# Mutating a nanobody against the toxin CcdB

The starting design is a nanobody that sits against the toxin CcdB from Campylobacterota, using its CDR3 loop and a neighboring face of framework, CDR1 and CDR2 residues. All structures and binding effects here are computed, and none has been tested by experiment.

Target sequence: MAQFDVYPNPNESSAALFPYLVDITNPLHDDLKLRVVVPLCSDGAAIRHLNPIFTIEGKAVYLSVMDIAGVPASLLSKAPVANLSEKHSEIIDAIDFLLNGF

Starting nanobody: QVQLQESGGGLVQPGGSLRLSCAASGFTFSDYDMRWYRQAPGEEREFVAFINSSGDSTNYADSVKGRFTISRDNGKNTLYLQMNSLKPEDTAVYFCVAPFSWLDVSWGQGTQVTVSS

The two are predicted to dock like this:
């Protein structure tokens, strides 16, 4: 698994609203059994100015920064479907805005 | 125990109107943003409409903009969807959705809307 790999959400009850998780964990932490993920939401109703939009498997999805969470690495057992490393700046800027307001 | 109970579905002719209701209990309704989703036979559930907890911000799928209006009454713990100018492609089961978190999303049982001549 690599930083910014995009995984299907394994929770079937929430997958219609949150179809994907993006792993933002820096590789320096690969020895931990935990990953830090941000859900990708299928509707655009989340926080207006914090929701970068990406296209994953032909679907428009929104980075739900307020739902950032630590999860067991075993939750991410399926193969990733995409990688968002090219969007590194947009992802980091959204997290910075949440934490710092800039 | 969280409960979401939809009502108001039925059979209606093209161009007609329906108003869906969702009665919510088991949580503090006024604290949560709410959504309507729908599912046509053989298709995935799709977003229809969103309303924030206070009711002052809404968003809609492009396919329903200008025809559907989401609203809420926090005093009655009820979510609404006014559906006007209904089309055959609006035929689906409509679900009330309470997304407590990305790990805990509650769905109602759904109410059938059928638009057919």
């Amino acid at each position: 698994m690599a930083q910014f790999d995009v995984y299907p959400n394994p929770n079937e009850s929430s997958a219609a609203l949150f179809p994907y998780l993006v792993d933002i964990t820096n590789p320096l932490h690969d020895d931990l059994k935990l990953r830090v993920v941000v859900p990708l939401c299928s509707d655009g109703a989340a926080i207006r100015h914090l929701n970068p939009i990406f296209t994953i498997e032909g679907k428009a999805v929104y980075l739900s920064v307020m739902d950032i969470a630590g999860v067991p690495a075993s939750l991410l057992s399926k193969a990733p479907v995409a990688n968002l490393s090219e969007k590194h700046s947009e992802i980091i800027d959204a997290i910075d805005f949440l934490l710092n307001g800039f | 125990q969280v409960q979401l109970q939809e009502s108001g579905g039925g059979l209606v002719q093209p161009g007609g109107s329906l108003r869906l209701s969702c009665a919510a209990s088991g949580f503090t309704f006024s604290d949560y943003d709410m959504r309507w989703y729908r599912q046509a036979p053989g298709e995935e559930r799709e977003f229809v409409a969103f309303i924030n907890s206070s009711g002052d911000s809404t968003n809609y799928a492009d396919s329903v903009k200008g025809r559907f209006t989401i609203s809420r009454d926090n005093g009655k713990n009820t979510l609404y969807l006014q559906m006007n100018s209904l089309k055959p492609e609006d035929t689906a089961v409509y679900f009330c959705v309470a997304p407590f978190s990305w790990l805990d999303v509650s769905w109602g049982q759904g109410t059938q809307v059928t638009v057919s001549s």

Numbering runs sequentially along each chain, without an antibody scheme. Residues belong to the binder unless marked as the target's.

In CDR3, W102 lies against target F18, L21, P39, D67, A69 and V71, while V105 covers target S14, L17 and F18. The backbones of W102 and L103 hydrogen-bond to target S14 and N11, respectively. R35, Y37 and F47 gather around target D43, and E44 forms a salt bridge with target K59.

## Variant 1

S101 grazes target F18, and V105 rests against target S14, L17 and F18. What does enlarging both with S101→F + V105→M do?

Result: Predicted binding is far weaker, and the binder cannot be placed reliably. Crowding near target F18 is possible, but either mutation could be responsible.

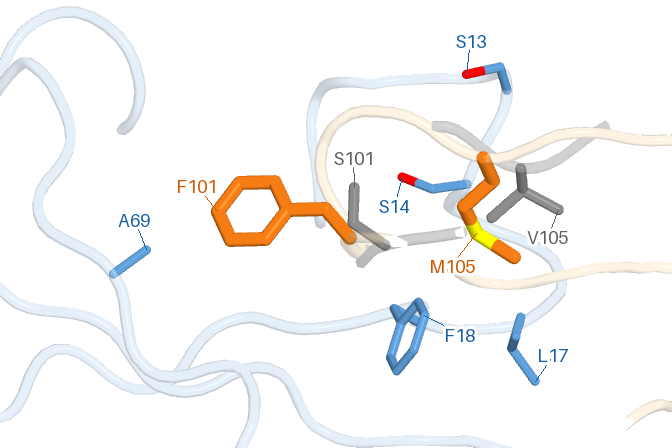
S101→F + V105→M near target S14, L17 and F18, with old side chains gray, new ones orange and target residues blue. Dashes in these pictures mark polar contacts in a single prediction; a bond that most other predictions lack is treated as absent in the text.

## Variant 2

L103 meets target N11 through its backbone, while V105 touches the hydrophobic target pair L17 and F18. How does L103→Y + V105→S fare?

Result: The calculation strongly disfavors it and finds no dependable pose. A small, polar serine probably covers that pair poorly, though the tyrosine may also contribute.

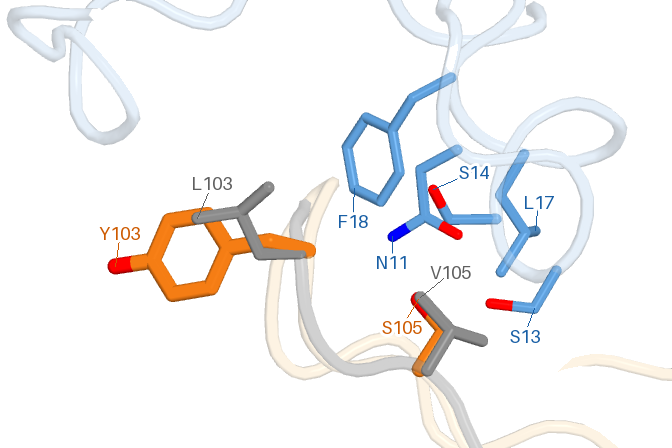
L103→Y + V105→S beside target N11, L17 and F18.

## Variant 3

R35 in CDR1 touches target L17 and forms a salt bridge with target D43. V105 also touches target L17. What follows from R35→E + V105→Y?

Result: The variant is far inferior by the score, with an uncertain pose. Glutamate could repel target D43, and tyrosine may overfill the valine's space.

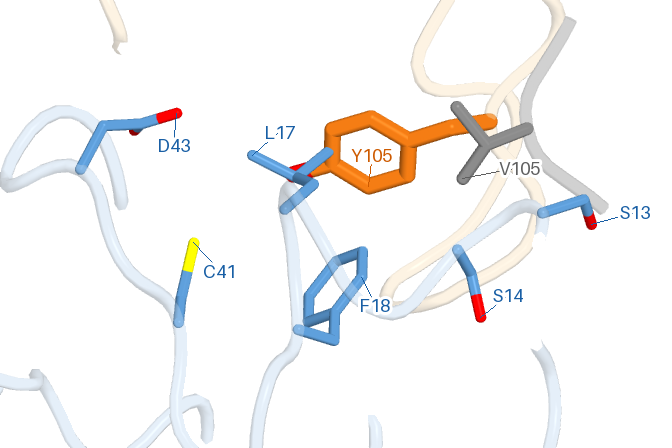
V105→Y, laid onto the reference pose, with target S14, L17, F18 and D43.

## Variant 4

S101 lies at the edge of target F18, and the L103 backbone bonds to target N11. What is the effect of S101→K + L103→M?

Result: Predicted binding is weaker. No reliable pose emerges to explain why, though a long side chain at 101 may disturb the loop beside W102.

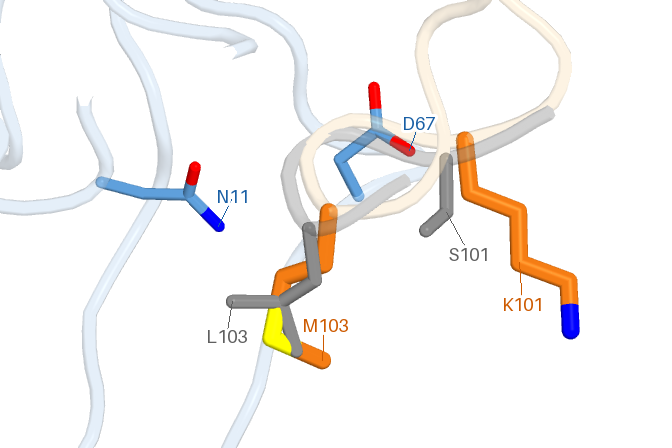
S101→K + L103→M with target N11 and D67.

## Variant 5

F50 in CDR2 leans on target A45, and L103 hydrogen-bonds to target N11. How does F50→Y + L103→K compare?

Result: The score is about level, so the reference stays. Y50 only skims target G44 and A45, and W102 trades target D67 and A69 for target N9. K103 keeps the backbone bond, suggesting that this contact does not need leucine.

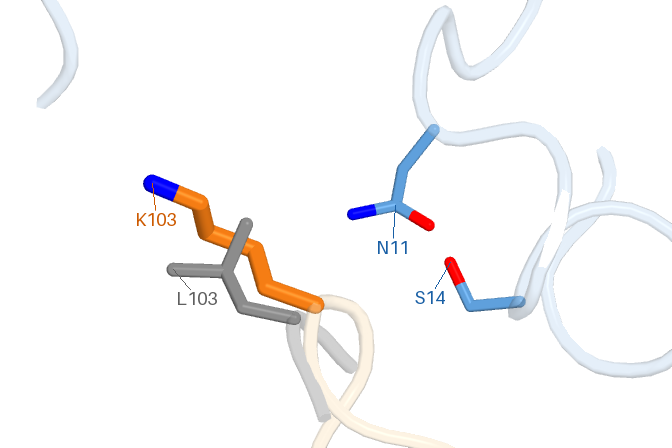
L103→K beside target N11 and S14.

## Variant 6

S101 and V105 both border target F18, the valine more closely. What happens with S101→R + V105→I?

Result: Predicted binding is much weaker, and the placement is unreliable. Isoleucine is just one carbon larger than valine, so the site may be tight, but the arginine's effect cannot be separated.

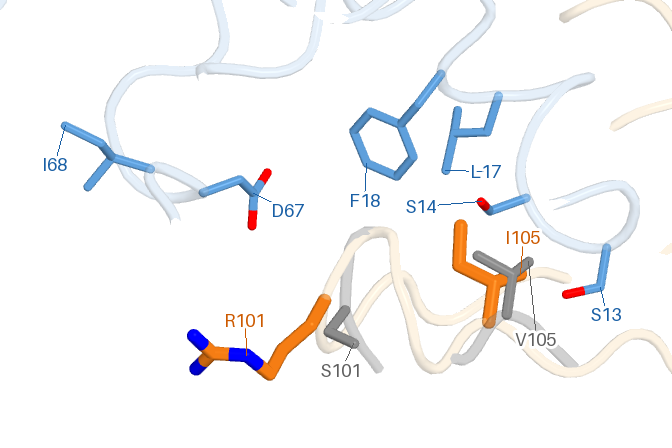
S101→R + V105→I near target L17, F18 and D67.

## Variant 7

R35 pairs with target D43, while N59 in CDR2 brushes target G44 and A45. What comes of R35→Y + N59→Q?

Result: Predicted binding is essentially unchanged, and neither mutation is kept. Y35 retains contact with target L17, Q59 stays peripheral, and W102 loses target A69. The salt bridge appears dispensable, at least in this combination.

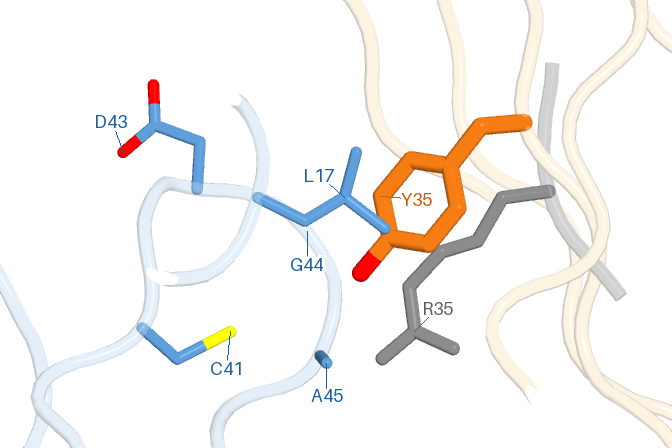
R35→Y with target L17 and D43.

## Variant 8

F50 contacts target A45, L103 bonds to target N11, and V105 covers target L17 and F18. Where does F50→Y + L103→F + V105→N land?

Result: It is far inferior by the score and has no settled pose. Y50 is tolerated in variant 5, so suspicion falls on the other mutations, particularly a polar asparagine facing hydrophobic side chains.

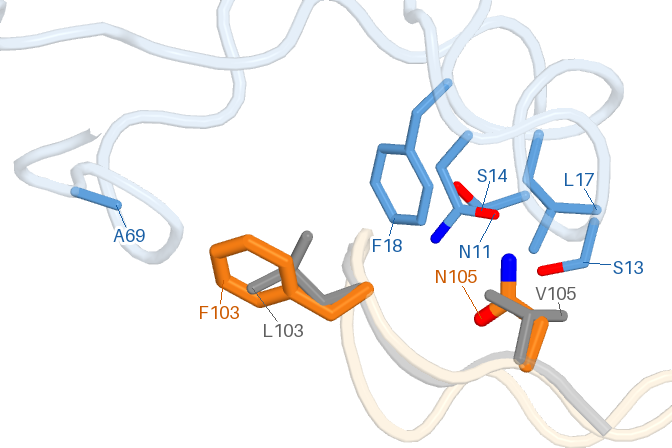
L103→F + V105→N near target N11, L17 and F18.

## Variant 9

R35 bridges to target D43, while S101 and V105 border target F18. How does the calculation treat R35→K + S101→R + V105→S?

Result: The variant is heavily disfavored, and its contacts are uncertain. Lysine preserves the positive charge, so the CDR3 mutations, both seen in earlier losses, seem the likelier causes.

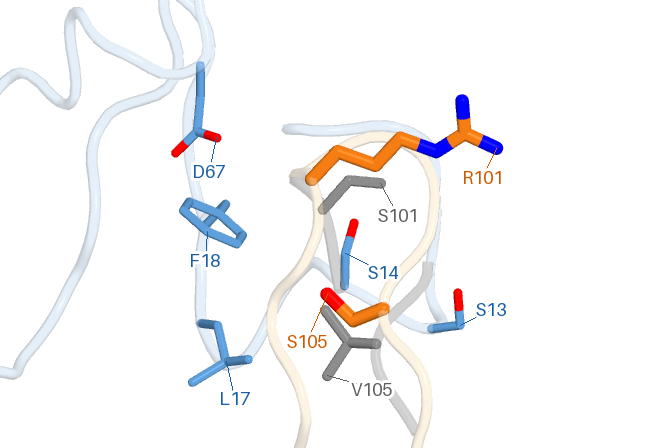
S101→R + V105→S with target L17, F18 and D67.

## Variant 10

F50 rests on target A45, and S101 just reaches target F18. What does F50→V + S101→Q change?

Result: Predicted binding weakens, and no trustworthy pose is found. Valine may be too short to replace the ring, or glutamine may suit the loop less well than serine.

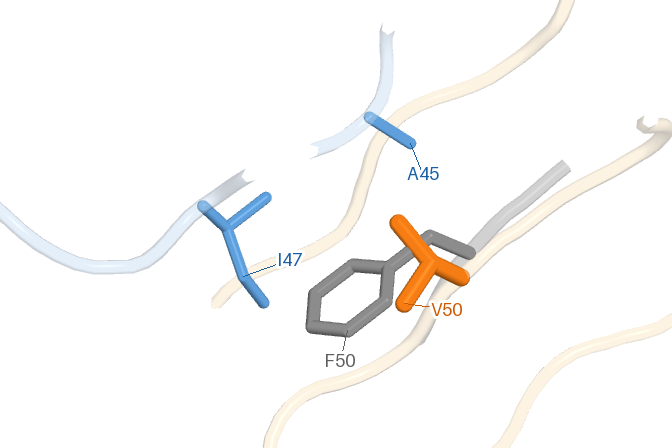
F50→V beside target A45 and I47.

## Variant 11

D33 in CDR1 has no consistent target contact, while P99 in CDR3 touches target L17. How does D33→N + P99→E fare?

Result: It roughly ties the reference by the score and is not kept. N33 stays out of contact, while E99 touches target L17 and F18. The added contact may be offset by repulsion from nearby target D67.

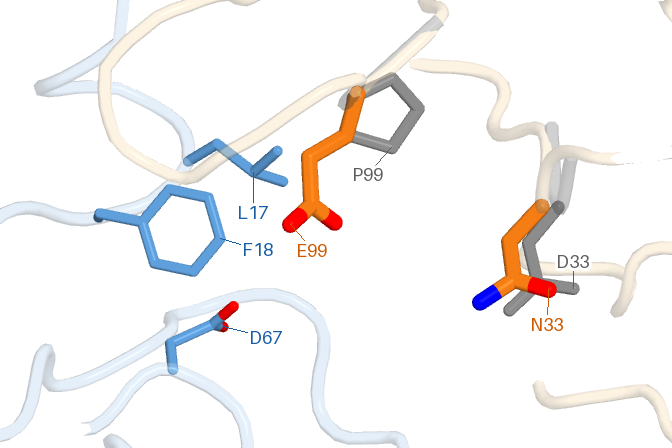
D33→N + P99→E with target L17, F18 and D67.

## Variant 12

R35 pairs with target D43, and W102 spreads across a patch including target F18, L21, P39 and V71. What follows from R35→K + W102→Q?

Result: Predicted binding is far weaker, with no dependable placement. Glutamine probably cannot replace a broad aromatic ring on this largely hydrophobic surface, although the lysine's role is not isolated.

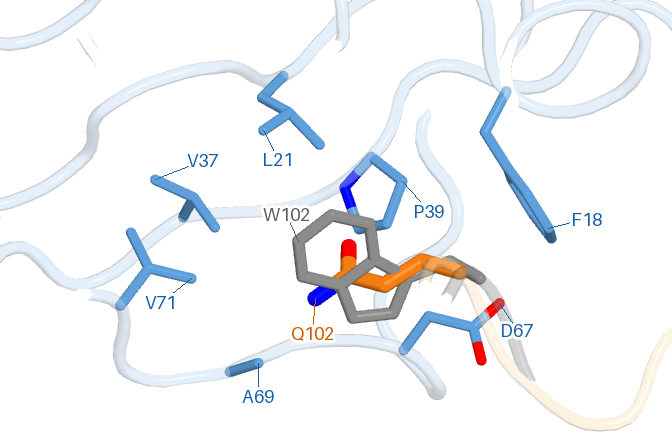
W102→Q among target F18, L21, P39 and V71.

## Variant 13

F50 meets target A45, and V105 meets target S14, L17 and F18. What happens with F50→L + V105→F, which keeps both hydrophobic?

Result: The calculation strongly disfavors it and leaves the pose unresolved. Every variant replacing V105 so far loses heavily, suggesting that shape matters there as well as hydrophobicity.

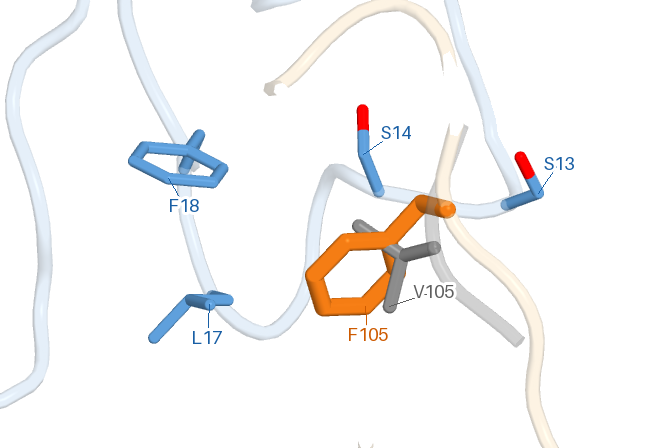
V105→F beside target S14, L17 and F18.

## Variant 14

F50 touches target A45, P99 touches target L17, and S101 grazes target F18. How does F50→L + P99→L + S101→R compare?

Result: It is inferior by the score. L99 adds target F18, but L50 makes only glancing contact and R101 nothing consistent. W102 loses target F18, L21 and its bond to target S14, bonding instead to the backbone of target D67. L103 gains target F18 and P39. This rearrangement around the tryptophan may explain the loss.

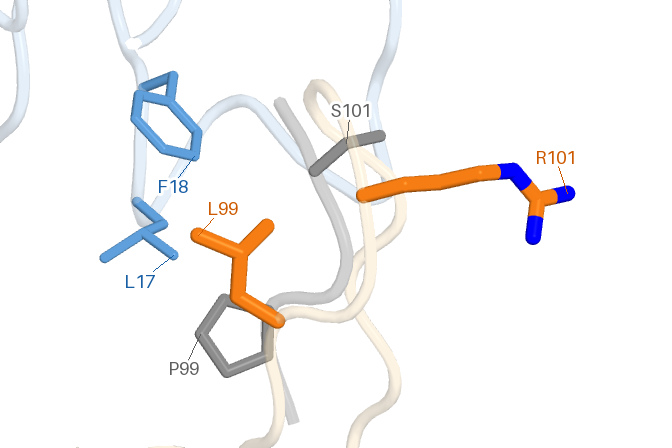
P99→L + S101→R near target L17 and F18.

## Variant 15

P99 lies against target L17, while D104, also in CDR3, has no lasting contact. What does P99→E + D104→R do?

Result: Predicted binding is stronger, and this variant becomes the reference. E99 again touches target L17 and F18 near target D67, and R104 brushes target S13 and S14. Comparison with variant 11 points toward R104, perhaps through better charge balance in the loop, but the two variants also differ at 33.

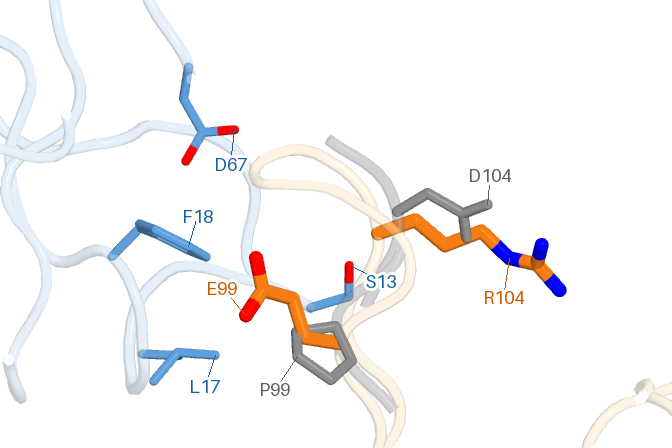
P99→E + D104→R with target S13, L17, F18 and D67.

## Variant 16

In the new reference, D33 skims target A46, and E99 contacts target L17 and F18 close to the like-charged target D67. What comes of D33→Y + E99→N?

Result: It is far inferior by the score, and its pose is uncertain. Any relief from repulsion may be outweighed by asparagine's shorter reach or tyrosine's bulk.

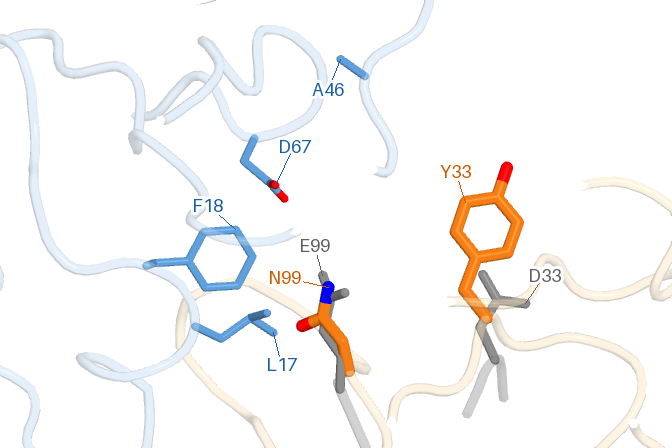
D33→Y + E99→N near target L17, F18, A46 and D67.

## Variant 17

F29 in CDR1 and S57 in CDR2 make no regular contact, while the L103 backbone bonds to target N11. How does F29→I + S57→V + L103→E fare?

Result: The calculation favors it, and all three mutations join the reference. The E103 backbone bonds to target S13 as well as N11, while I29 and V57 stay off the interface. A better fit to this polar target loop is plausible, though indirect effects of the other mutations cannot be excluded.

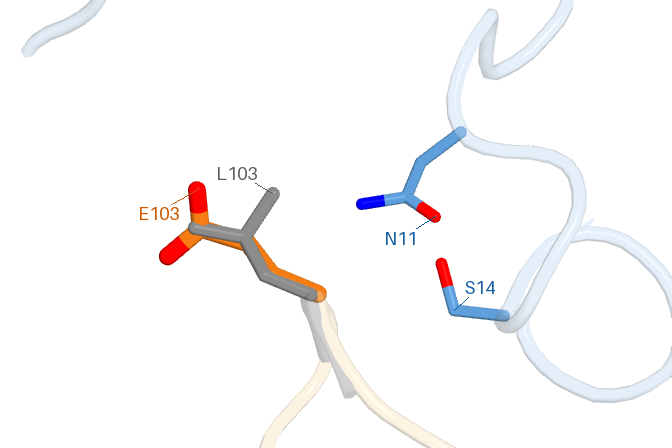
L103→E beside target N11 and S14.

## Variant 18

Neither Y32 nor D33 in CDR1 consistently touches the target in this reference. What is the effect of Y32→A + D33→N?

Result: The variant is superior by the score and becomes the reference. N33 lightly touches target A46 and A32 remains out of contact, so the contacts do little to explain the gain.

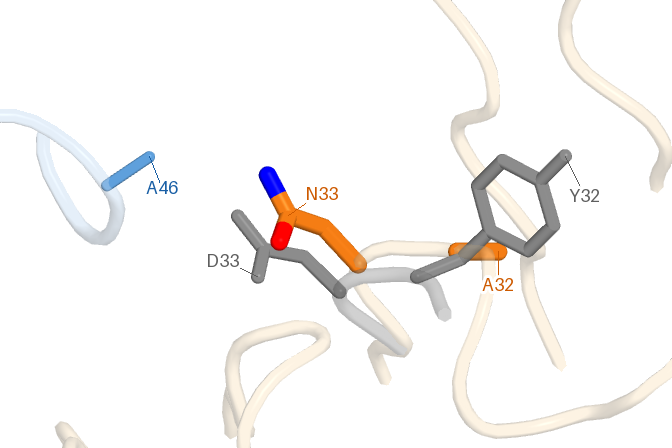
Y32→A + D33→N with target A46.

## Variant 19

F50 now rests on target A45 and A46, and E99 on target L17 and F18. What happens with F50→W + E99→W?

Result: Predicted binding is much weaker, so the reference stands. The binder has no reliable pose, possibly because one or both tryptophans are too bulky to fit.

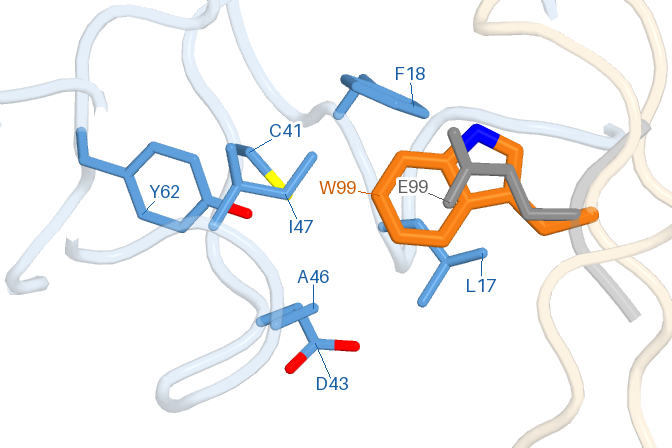
E99→W with target L17, F18, D43 and A46.

## What this target wants from a binder

The best design is variant 18, which is far superior to the start by the score and has a confidently predicted interface. It carries F29→I + Y32→A + D33→N + S57→V + P99→E + L103→E + D104→R.

Final nanobody: QVQLQESGGGLVQPGGSLRLSCAASGFTISDANMRWYRQAPGEEREFVAFINSSGDVTNYADSVKGRFTISRDNGKNTLYLQMNSLKPEDTAVYFCVAEFSWERVSWGQGTQVTVSS

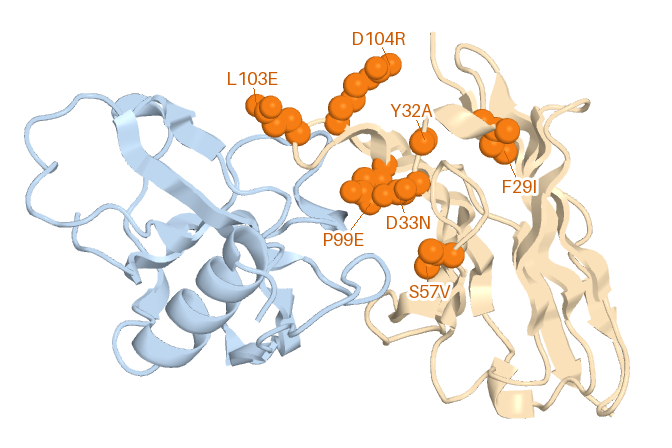
The final complex, with the target pale blue, the binder pale orange and side chains that differ from the start as orange spheres.

The predictions favor keeping the hydrophobic center: a large aromatic at 102 over target F18, L21, P39 and V71, and a compact valine at 105 against target L17 and F18. They also favor a small serine at 101. Every variant changing one of these positions is disfavored, although none changes it alone.

Alongside, R35, Y37 and F47 engage target D43, while F50 and N59 meet target A45. Tyrosine appears tolerated at 35 or 50. Position 103 works through its backbone and can hold either charge. Glutamate at 99 reaches target L17 and F18 despite the nearby negative charge, and is favored together with arginine at 104.

The calculations thus favor adjusting the rim while preserving the center. They argue against replacing W102 or V105, enlarging S101 and, more tentatively, placing an acid at 35, an aliphatic side chain at 50, or tryptophans at both 50 and 99.